The target is an HTH LytTR-type domain-containing protein from Bacteroidota.

Target sequence: MQDESLVLNSPNQTLSQTKHDFVFVKSEYKIIKIKLDDIMFCEGMKDYTQIYVNGRMQPVLTLQNLKNFSSRLPESQFVRVHRSFVISLQHIETISRNEISIGKKIVPIGNSYRNDFFNIIEQYS

Starting minibinder sequence: SLTKELIKFFYNIMRKIFNVRRDLNYIIDNLDGEAREIAEELDKILGKIQKIAGNIAEELVKIYIEEEKEKQ

The predicted pose of the binder on its target:
Amino acid sequence: MQDESLVLNSPNQTLSQTKHDFVFVKSEYKIIKIKLDDIMFCEGMKDYTQIYVNGRMQPVLTLQNLKNFSSRLPESQFVRVHRSFVISLQHIETISRNEISIGKKIVPIGNSYRNDFFNIIEQYS
Amino acid sequence: SLTKELIKFFYNIMRKIFNVRRDLNYIIDNLDGEAREIAEELDKILGKIQKIAGNIAEELVKIYIEEEKEKQ
């Protein structure tokens, strides 16, 4: 039996399984608990990812590339919009032709990511 | 502790290199020819430095964990 009351409880099916609203990230000498709602966006550069967290002055640096780190994030909340950026849908302020505004950061939309991104946005329209 | 401060130091180096490499890769995307090749070599060197800093930090974390066990 899972923790979710909405689950039909065939052990192999529709269950999520309890979904967590946080992720644990190893950084420096400790493990940091980060609420998913606080992640604004992630920036990848080669083998590394910087996680930009609302309320922190510095991004959290993790030694995982963007693909690997973002695979730990729910697709219902986070969307890859550029080879170097995964953004949080709930933190988007504006969307223009080629850019997304998240707080004071302007995130570019990569050409090969455009169709998928705008299809997702349309589901919320 | 000194070990904690050393870990933070190397993580700060890794963050600074991250930001430099981000900007460098933007520049590389707008270069061609020999200038691009030279810039790509600089990016590879920065990557090696970043990797070394990370390896040092991980060894320091092992030392820190042992220091914490010895305080019991």
């Amino acid at each position: 039996m899972q923790d979710e009351s909405l689950v039909l409880n065939s052990p192999n099916q529709t269950l999520s399984q309890t979904k967590h609203d946080f992720v644990f990230v190893k950084s420096e000498y400790k493990i940091i608990k980060i609420k998913l709602d606080d992640i604004m966006f992630c920036e990848g550069m080669k083998d590394y990812t910087q996680i930009y967290v609302n309320g922190r002055m510095q991004p959290v640096l993790t030694l995982q590339n963007l693909k690997n780190f973002s695979s730990r994030l729910p697709e219902s909340q986070f969307v890859r919009v550029h080879r170097s950026f995964v953004i949080s849908l709930q933190h988007i302020e504006t969307i223009s032709r080629n850019e997304i505004s998240i707080g004071k950061k302007i995130v570019p939309i990569g050409n090969s990511y455009r169709n998928d991104f705008f299809n997702i946005i349309e589901q919320y329209s | 502790s000194l070990t904690k401060e050393l870990i933070k130091f190397f993580y700060n180096i890794m963050r600074k290199i991250f930001n430099v490499r981000r900007d460098l890769n933007y520049i590389i995307d707008n270069l061609d020819g020999e200038a691009r090749e030279i810039a790509e070599e600089l990016d590879k060197i920065l990557g090696k430095i970043q990797k070394i800093a990370g390896n040092i930090a991980e060894e320091l974390v092992k030392i820190y964990i042992e220091e914490e066990k010895e305080k019991q």

All structures and binding outcomes here are computed rather than measured.

## Trial 1: F18L

The starting design is our first template, the sequence we mutate. Its F18, on helix 1, rests against target E43, G44, M45, Y48, T49 and Q50. What does F18L do?

Prediction: The modelled interaction gets much weaker. Of that patch, leucine reaches only M45 and Q50, and binder D29 loses its salt bridge to target R83. Being hydrophobic is apparently not enough without the breadth of the ring.

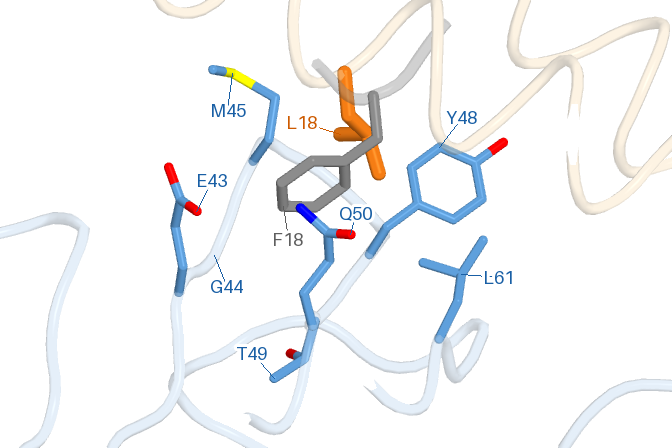
F18L, with the old side chain in gray, the new one in orange and target residues including M45, Y48 and Q50 in blue. Dashes in these pictures mark polar contacts in a single prediction; some don't hold up in repeat predictions, and the text doesn't count them.

## Trial 2: Y11R, F18L, R22P

On helix 1, binder Y11 touches target S27, E28 and L61, F18 covers the patch around target M45, and R22 pairs with target E43. What if Y11R, F18L and R22P come together?

Prediction: The design is far less likely to bind, by the model, and has no reliable placement on the target. F18L is already costly alone, and proline may add to the damage by disrupting the helix.

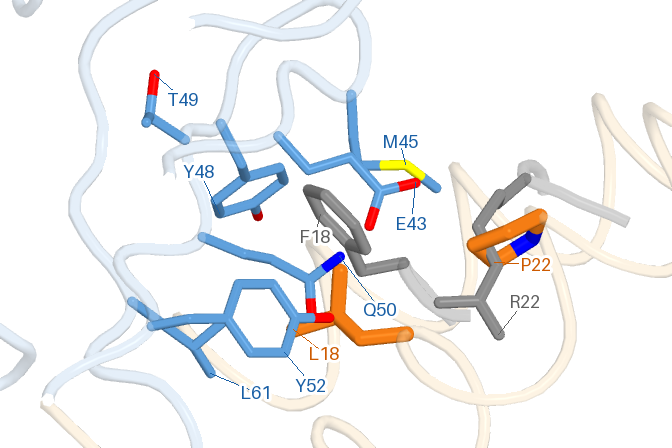
F18L and R22P, with target E43, M45, Q50 and Y52.

## Trial 3: R15W, R21L, D43S

Binder R15 forms a salt bridge with target E28, hydrogen-bonds to the P59 backbone and touches L61. Binder R21 lies against target M45, while D43, on helix 2, grazes target K46. How do R15W, R21L and D43S fare?

Prediction: The modelled interface improves, and this becomes the template. W15 lies on target Q50, P59 and L61, L21 meets target M45 and K46, and S43 hydrogen-bonds to that lysine. Nonpolar packing plausibly repays the lost salt bridge, though no single mutation can take the credit.

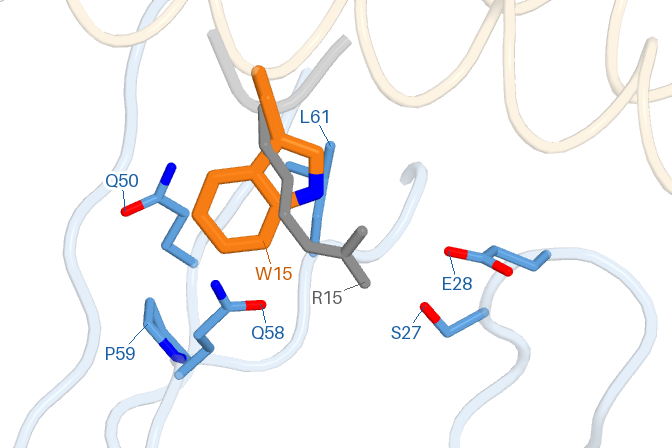
R15W, with target E28, Q50, P59 and L61.

## Trial 4: M14L

Binder M14, on helix 1, sits against target Y48 and L63. Does a swap as conservative as M14L matter?

Prediction: The mutation is computed to be favorable and joins the template. Leucine keeps only the Y48 contact, but binder Q50 gains hydrogen bonds to the backbone of target M45 and D47. Perhaps the shorter side chain lets helix 2 settle more snugly.

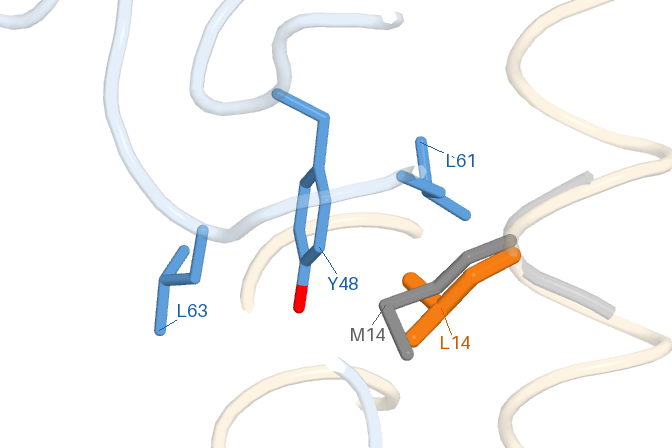
M14L, with target Y48, L61 and L63.

## Trial 5: W15F, L21K, Q50L

Binder W15 covers target Q50, P59 and L61, and L21 touches target M45 and K46. The binder's own Q50 makes those backbone bonds and leans on target Y48. What follows from W15F, L21K and Q50L?

Prediction: The modelled interface deteriorates sharply. F15 keeps the tryptophan's partners, but K21 loses target K46, possibly through charge repulsion. L50 lies against target M45 and Y48, yet its side chain cannot hydrogen-bond. Either loss could contribute.

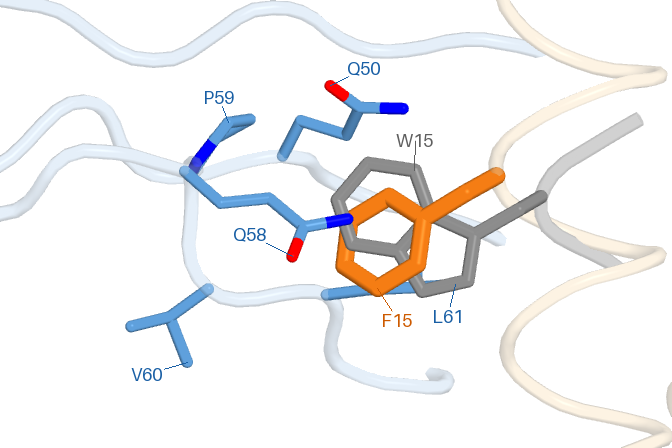
W15F, with target Q50, P59 and L61.

## Trial 6: R22N

Binder R22 forms a salt bridge with target E43, touches M45 and hydrogen-bonds to target Q50. What happens with R22N?

Prediction: The modelled interaction gets weaker. Asparagine retains only the M45 contact, which suggests that this position needs arginine's reach, its positive charge or both.

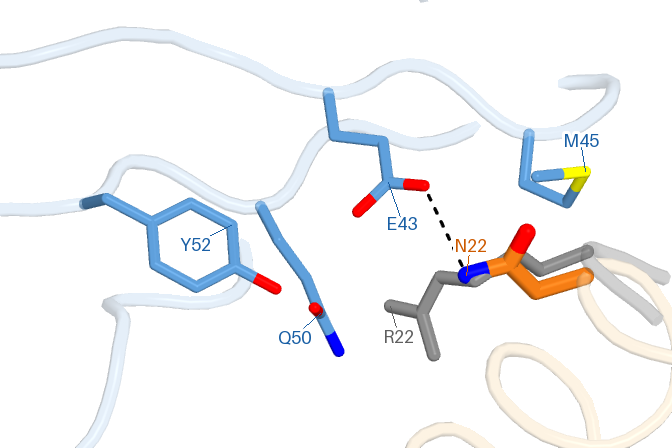
R22N, with target E43, M45 and Q50.

## Trial 7: L14M, N25Q, Q50R

Binder L14 and Q50 both touch target Y48, with Q50 also bonding to the nearby backbone. Binder N25, on helix 1, only brushes target M45, R83 and S84. Where do L14M, N25Q and Q50R take us?

Prediction: The combination is computed to be strongly unfavorable, and its bound arrangement is uncertain. L14M undoes an earlier gain, and arginine may be too long for the glutamine's niche.

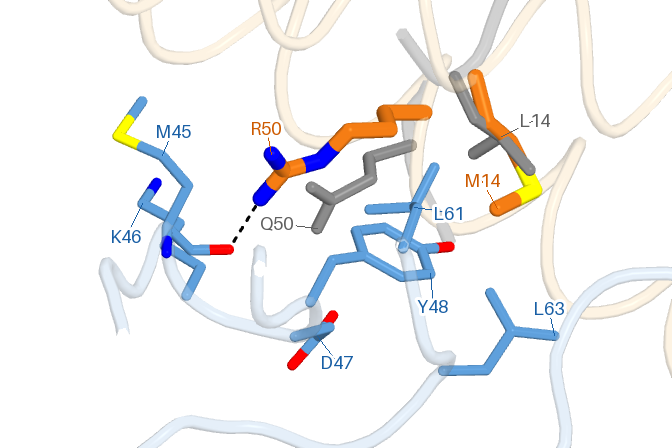
Q50R and L14M, with target M45, D47, Y48 and L63.

## Trial 8: Q50K, G54A, I65E

Along helix 2, binder Q50 bonds to the backbone of target M45 and D47, G54 skims target Y48, and I65 has no lasting partner. What would you expect of Q50K, G54A and I65E?

Prediction: By the model, binding becomes much less likely, with no dependable complex to inspect. Lysine is a plausible cause, since it replaces the amide with a positive charge near target K46.

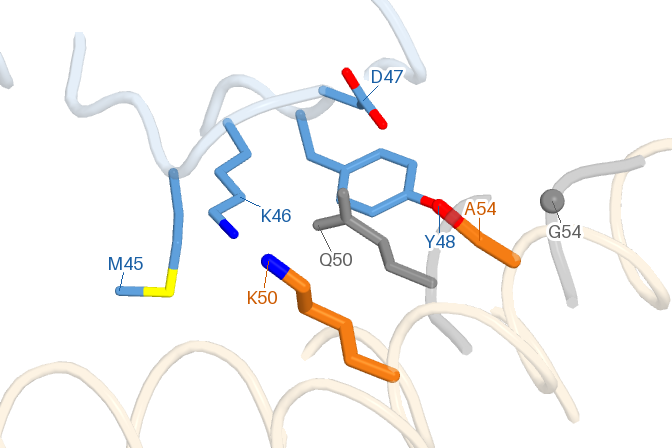
Q50K and G54A, with target M45, K46, D47 and Y48.

## Trial 9: F18K

In the template, F18 spans target E43, G44, M45, Y48, T49, Q50 and L61. That patch has both an acid and nonpolar surface, so how does it receive F18K?

Prediction: The mutation is computed to be highly unfavorable, and the binder cannot be placed with confidence. Any attraction to target E43 seems too little to pay for removing the ring and burying a charge.

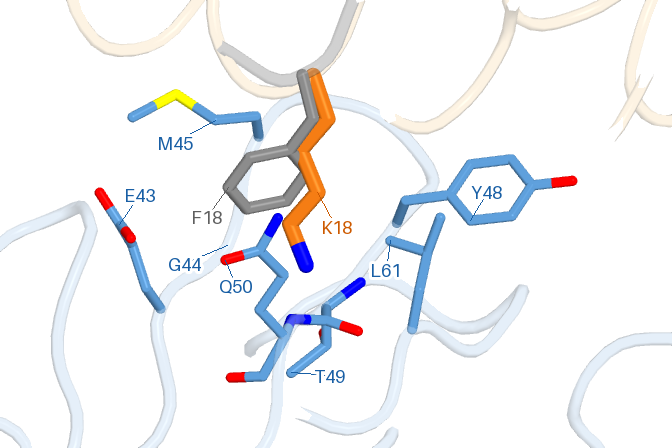
F18K laid onto the template's pose, with target E43, M45, Y48 and Q50.

## Trial 10: W15Y, L21R, L31Y

Binder W15 rests on target Q50, P59 and L61, and L21 on target M45 and K46. L31, in the binder's loop, makes no consistent contact. What comes of W15Y, L21R and L31Y?

Prediction: The modelled interface deteriorates. Y15 adds hydrogen bonds to the backbone of target P59 and L61, but R21 loses target K46, and binder R22 lets go of target M45 and Q50. As with lysine, a positive charge at position 21 may be a poor neighbor for K46.

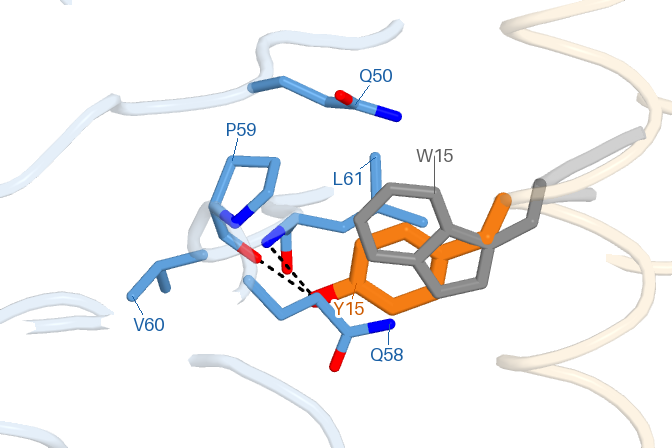
W15Y, with target Q50, Q58, P59 and L61.

## Trial 11: N25R, A35E, G54A

Binder N25 lightly touches target M45, R83 and S84. On helix 2, A35 has no regular partner and G54 just reaches target Y48. How do the larger side chains of N25R, A35E and G54A fare?

Prediction: This variant is less likely to bind, by the model. Yet R25 gains a salt bridge to target E43 and a hydrogen bond to S84, and A54 meets target Y48 and L63. Binder R22 loses its packing against E43, so the arginines may compete, but the contacts give no clear explanation.

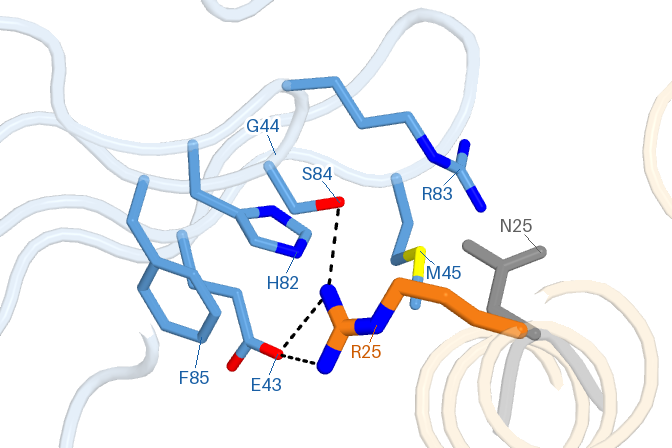
N25R, with target E43, M45, R83, S84 and F85.

## Trial 12: L21D, Q50K, K69H

Binder L21 and Q50 both engage the target stretch from M45 to Y48, while K69, late in helix 2, holds no stable contact. What is the effect of L21D, Q50K and K69H?

Prediction: The set is computed to be very unfavorable, and no trustworthy pose emerges. Aspartate probably packs poorly on target M45, and lysine may again disturb the backbone bonds.

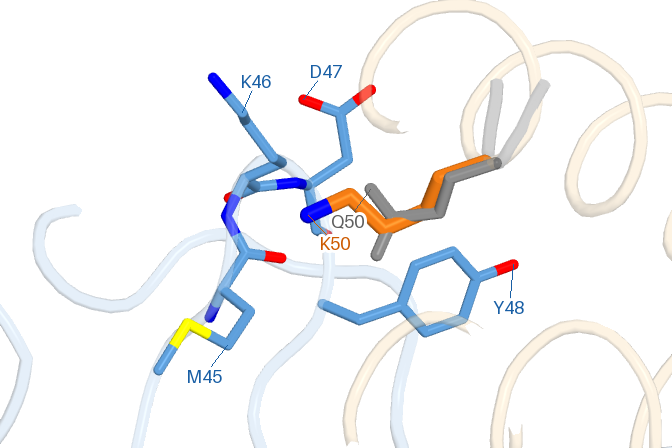
Q50K laid onto the template's pose, with target M45, K46, D47 and Y48.

## Trial 13: Y11A

Binder Y11 contacts target S27, E28 and L61 and hydrogen-bonds to the E28 backbone. What happens when Y11A removes the ring?

Prediction: The modelled interaction is about as strong as before, and the template keeps Y11. Alanine touches only target E28, so the tyrosine's other contacts apparently bring little net benefit.

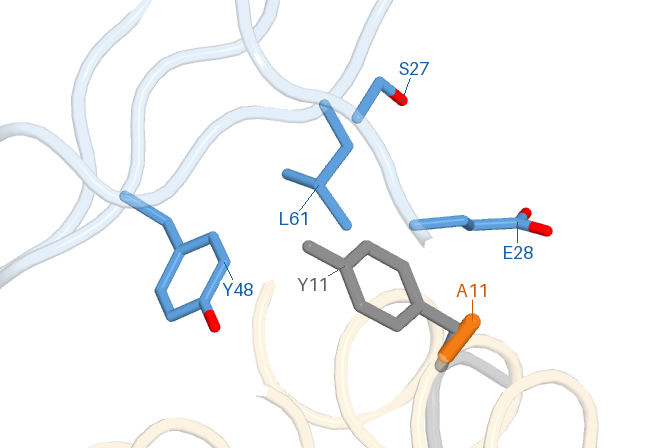
Y11A, with target S27, E28 and L61.

## Trial 14: S43E, Q50H, I65S

Binder S43 hydrogen-bonds to target K46, and binder Q50 to the backbone on either side of it. Binder I65 has no persistent contact. How does the interface respond to S43E, Q50H and I65S?

Prediction: The modelled interaction weakens. The new glutamate forms a salt bridge with target K46, and H50 stays on target Y48, but the bonds to the M45 and D47 backbone disappear. Their loss may outweigh the added charge pair.

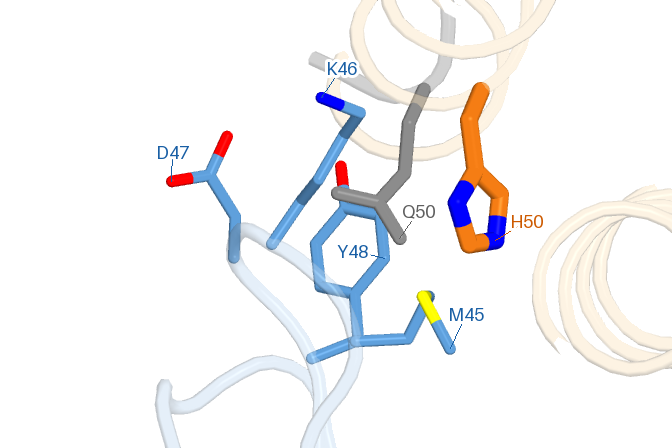
Q50H, with target M45, K46, D47 and Y48.

## Trial 15: K4E, Q50K, K71E

Early in helix 1, binder K4 lies against target Y29. On helix 2, Q50 bonds to the backbone beside target Y48, and K71 has no steady partner. What do K4E, Q50K and K71E do?

Prediction: The design is much less likely to bind, by the model, and its position on the target is unresolved. Q50K has now accompanied this result in three different combinations, which implicates it without isolating it.

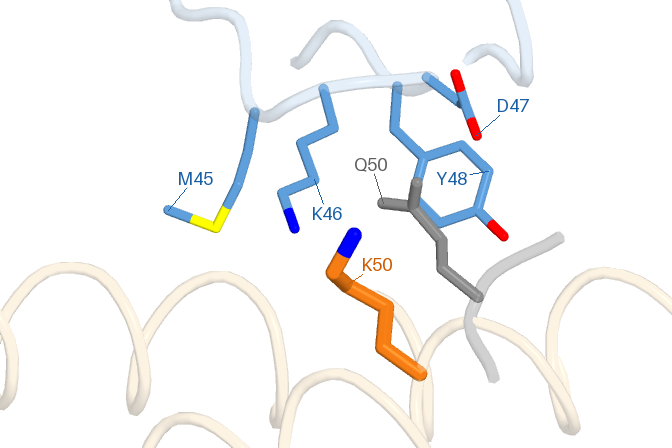
Q50K, with target M45, K46, D47 and Y48.

## Trial 16: N12S, L31Y, I65E

Binder N12 on helix 1, L31 in the loop and I65 on helix 2 all lack sustained contact with the target. Do N12S, L31Y and I65E make a difference?

Prediction: Together they are computed to be favorable, and all three enter the template. None of the new residues steadily touches the target, so contacts do not explain the gain. L31Y and I65E appeared earlier in unfavorable sets, a reminder that a group's result is no verdict on each member.

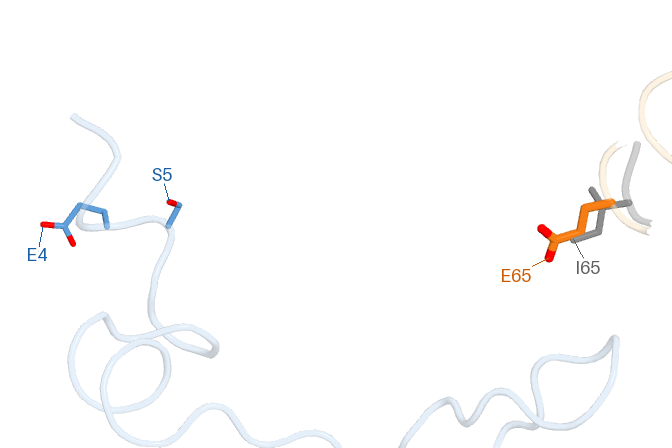
I65E, with target E4 and S5.

## Trial 17: Y11I, F18L, E58A

Binder Y11 now touches target S27, E28, L61 and L63, and F18 still covers the patch around target M45. Binder E58, on helix 2, rests on target L63. What results from Y11I, F18L and E58A?

Prediction: The modelled interface deteriorates greatly. I11 reaches only target E28, L18 loses target E43, G44 and T49, and A58 has no lasting contact. Since position 11 tolerates alanine and F18L is damaging alone, losing the ring at 18 is the likeliest cause.

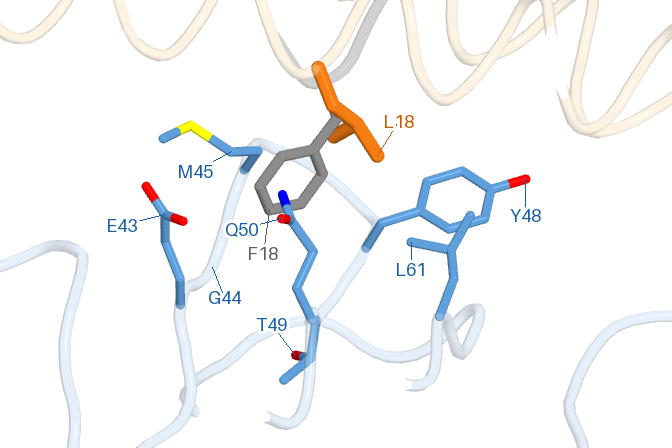
F18L, with target E43, G44, M45, T49, Q50 and L61.

## What the target wants

The best design is the template from trial 16, carrying N12S, M14L, R15W, R21L, L31Y, D43S and I65E. By the model, it is far more likely to bind than the starting design, and its interface is predicted with confidence.

Final sequence: SLTKELIKFFYSILWKIFNVLRDLNYIIDNYDGEAREIAEELSKILGKIQKIAGNIAEELVKIYEEEEKEKQ

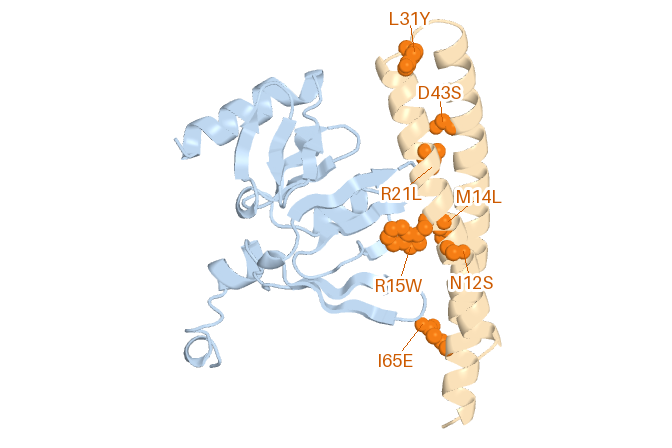
The final complex, with the target in pale blue, the binder in pale orange and side chains that differ from the start as orange spheres.

The predictions favor a helix 1 with phenylalanine at 18 spread over the patch around target M45, leucine at 14 against target Y48, and arginine at 22 reaching target E43. Each preference is supported by a single mutation.

On evidence from combined mutations, they also favor tryptophan at 15 over target P59 and L61, leucine at 21 beside target M45 and K46, and serine at 43 bonding to target K46. At binder position 50 they favor glutamine, whose neutral amide can bond to the backbone of target M45 and D47. Every set that replaces it fares worse.

The predictions argue against leucine or lysine at binder position 18 and asparagine at 22, and more tentatively against charged residues at 21 or a positive charge at 50. They also caution against judging by contacts alone: binder Y11 touches a broad surface, yet gives way to alanine with little computed change.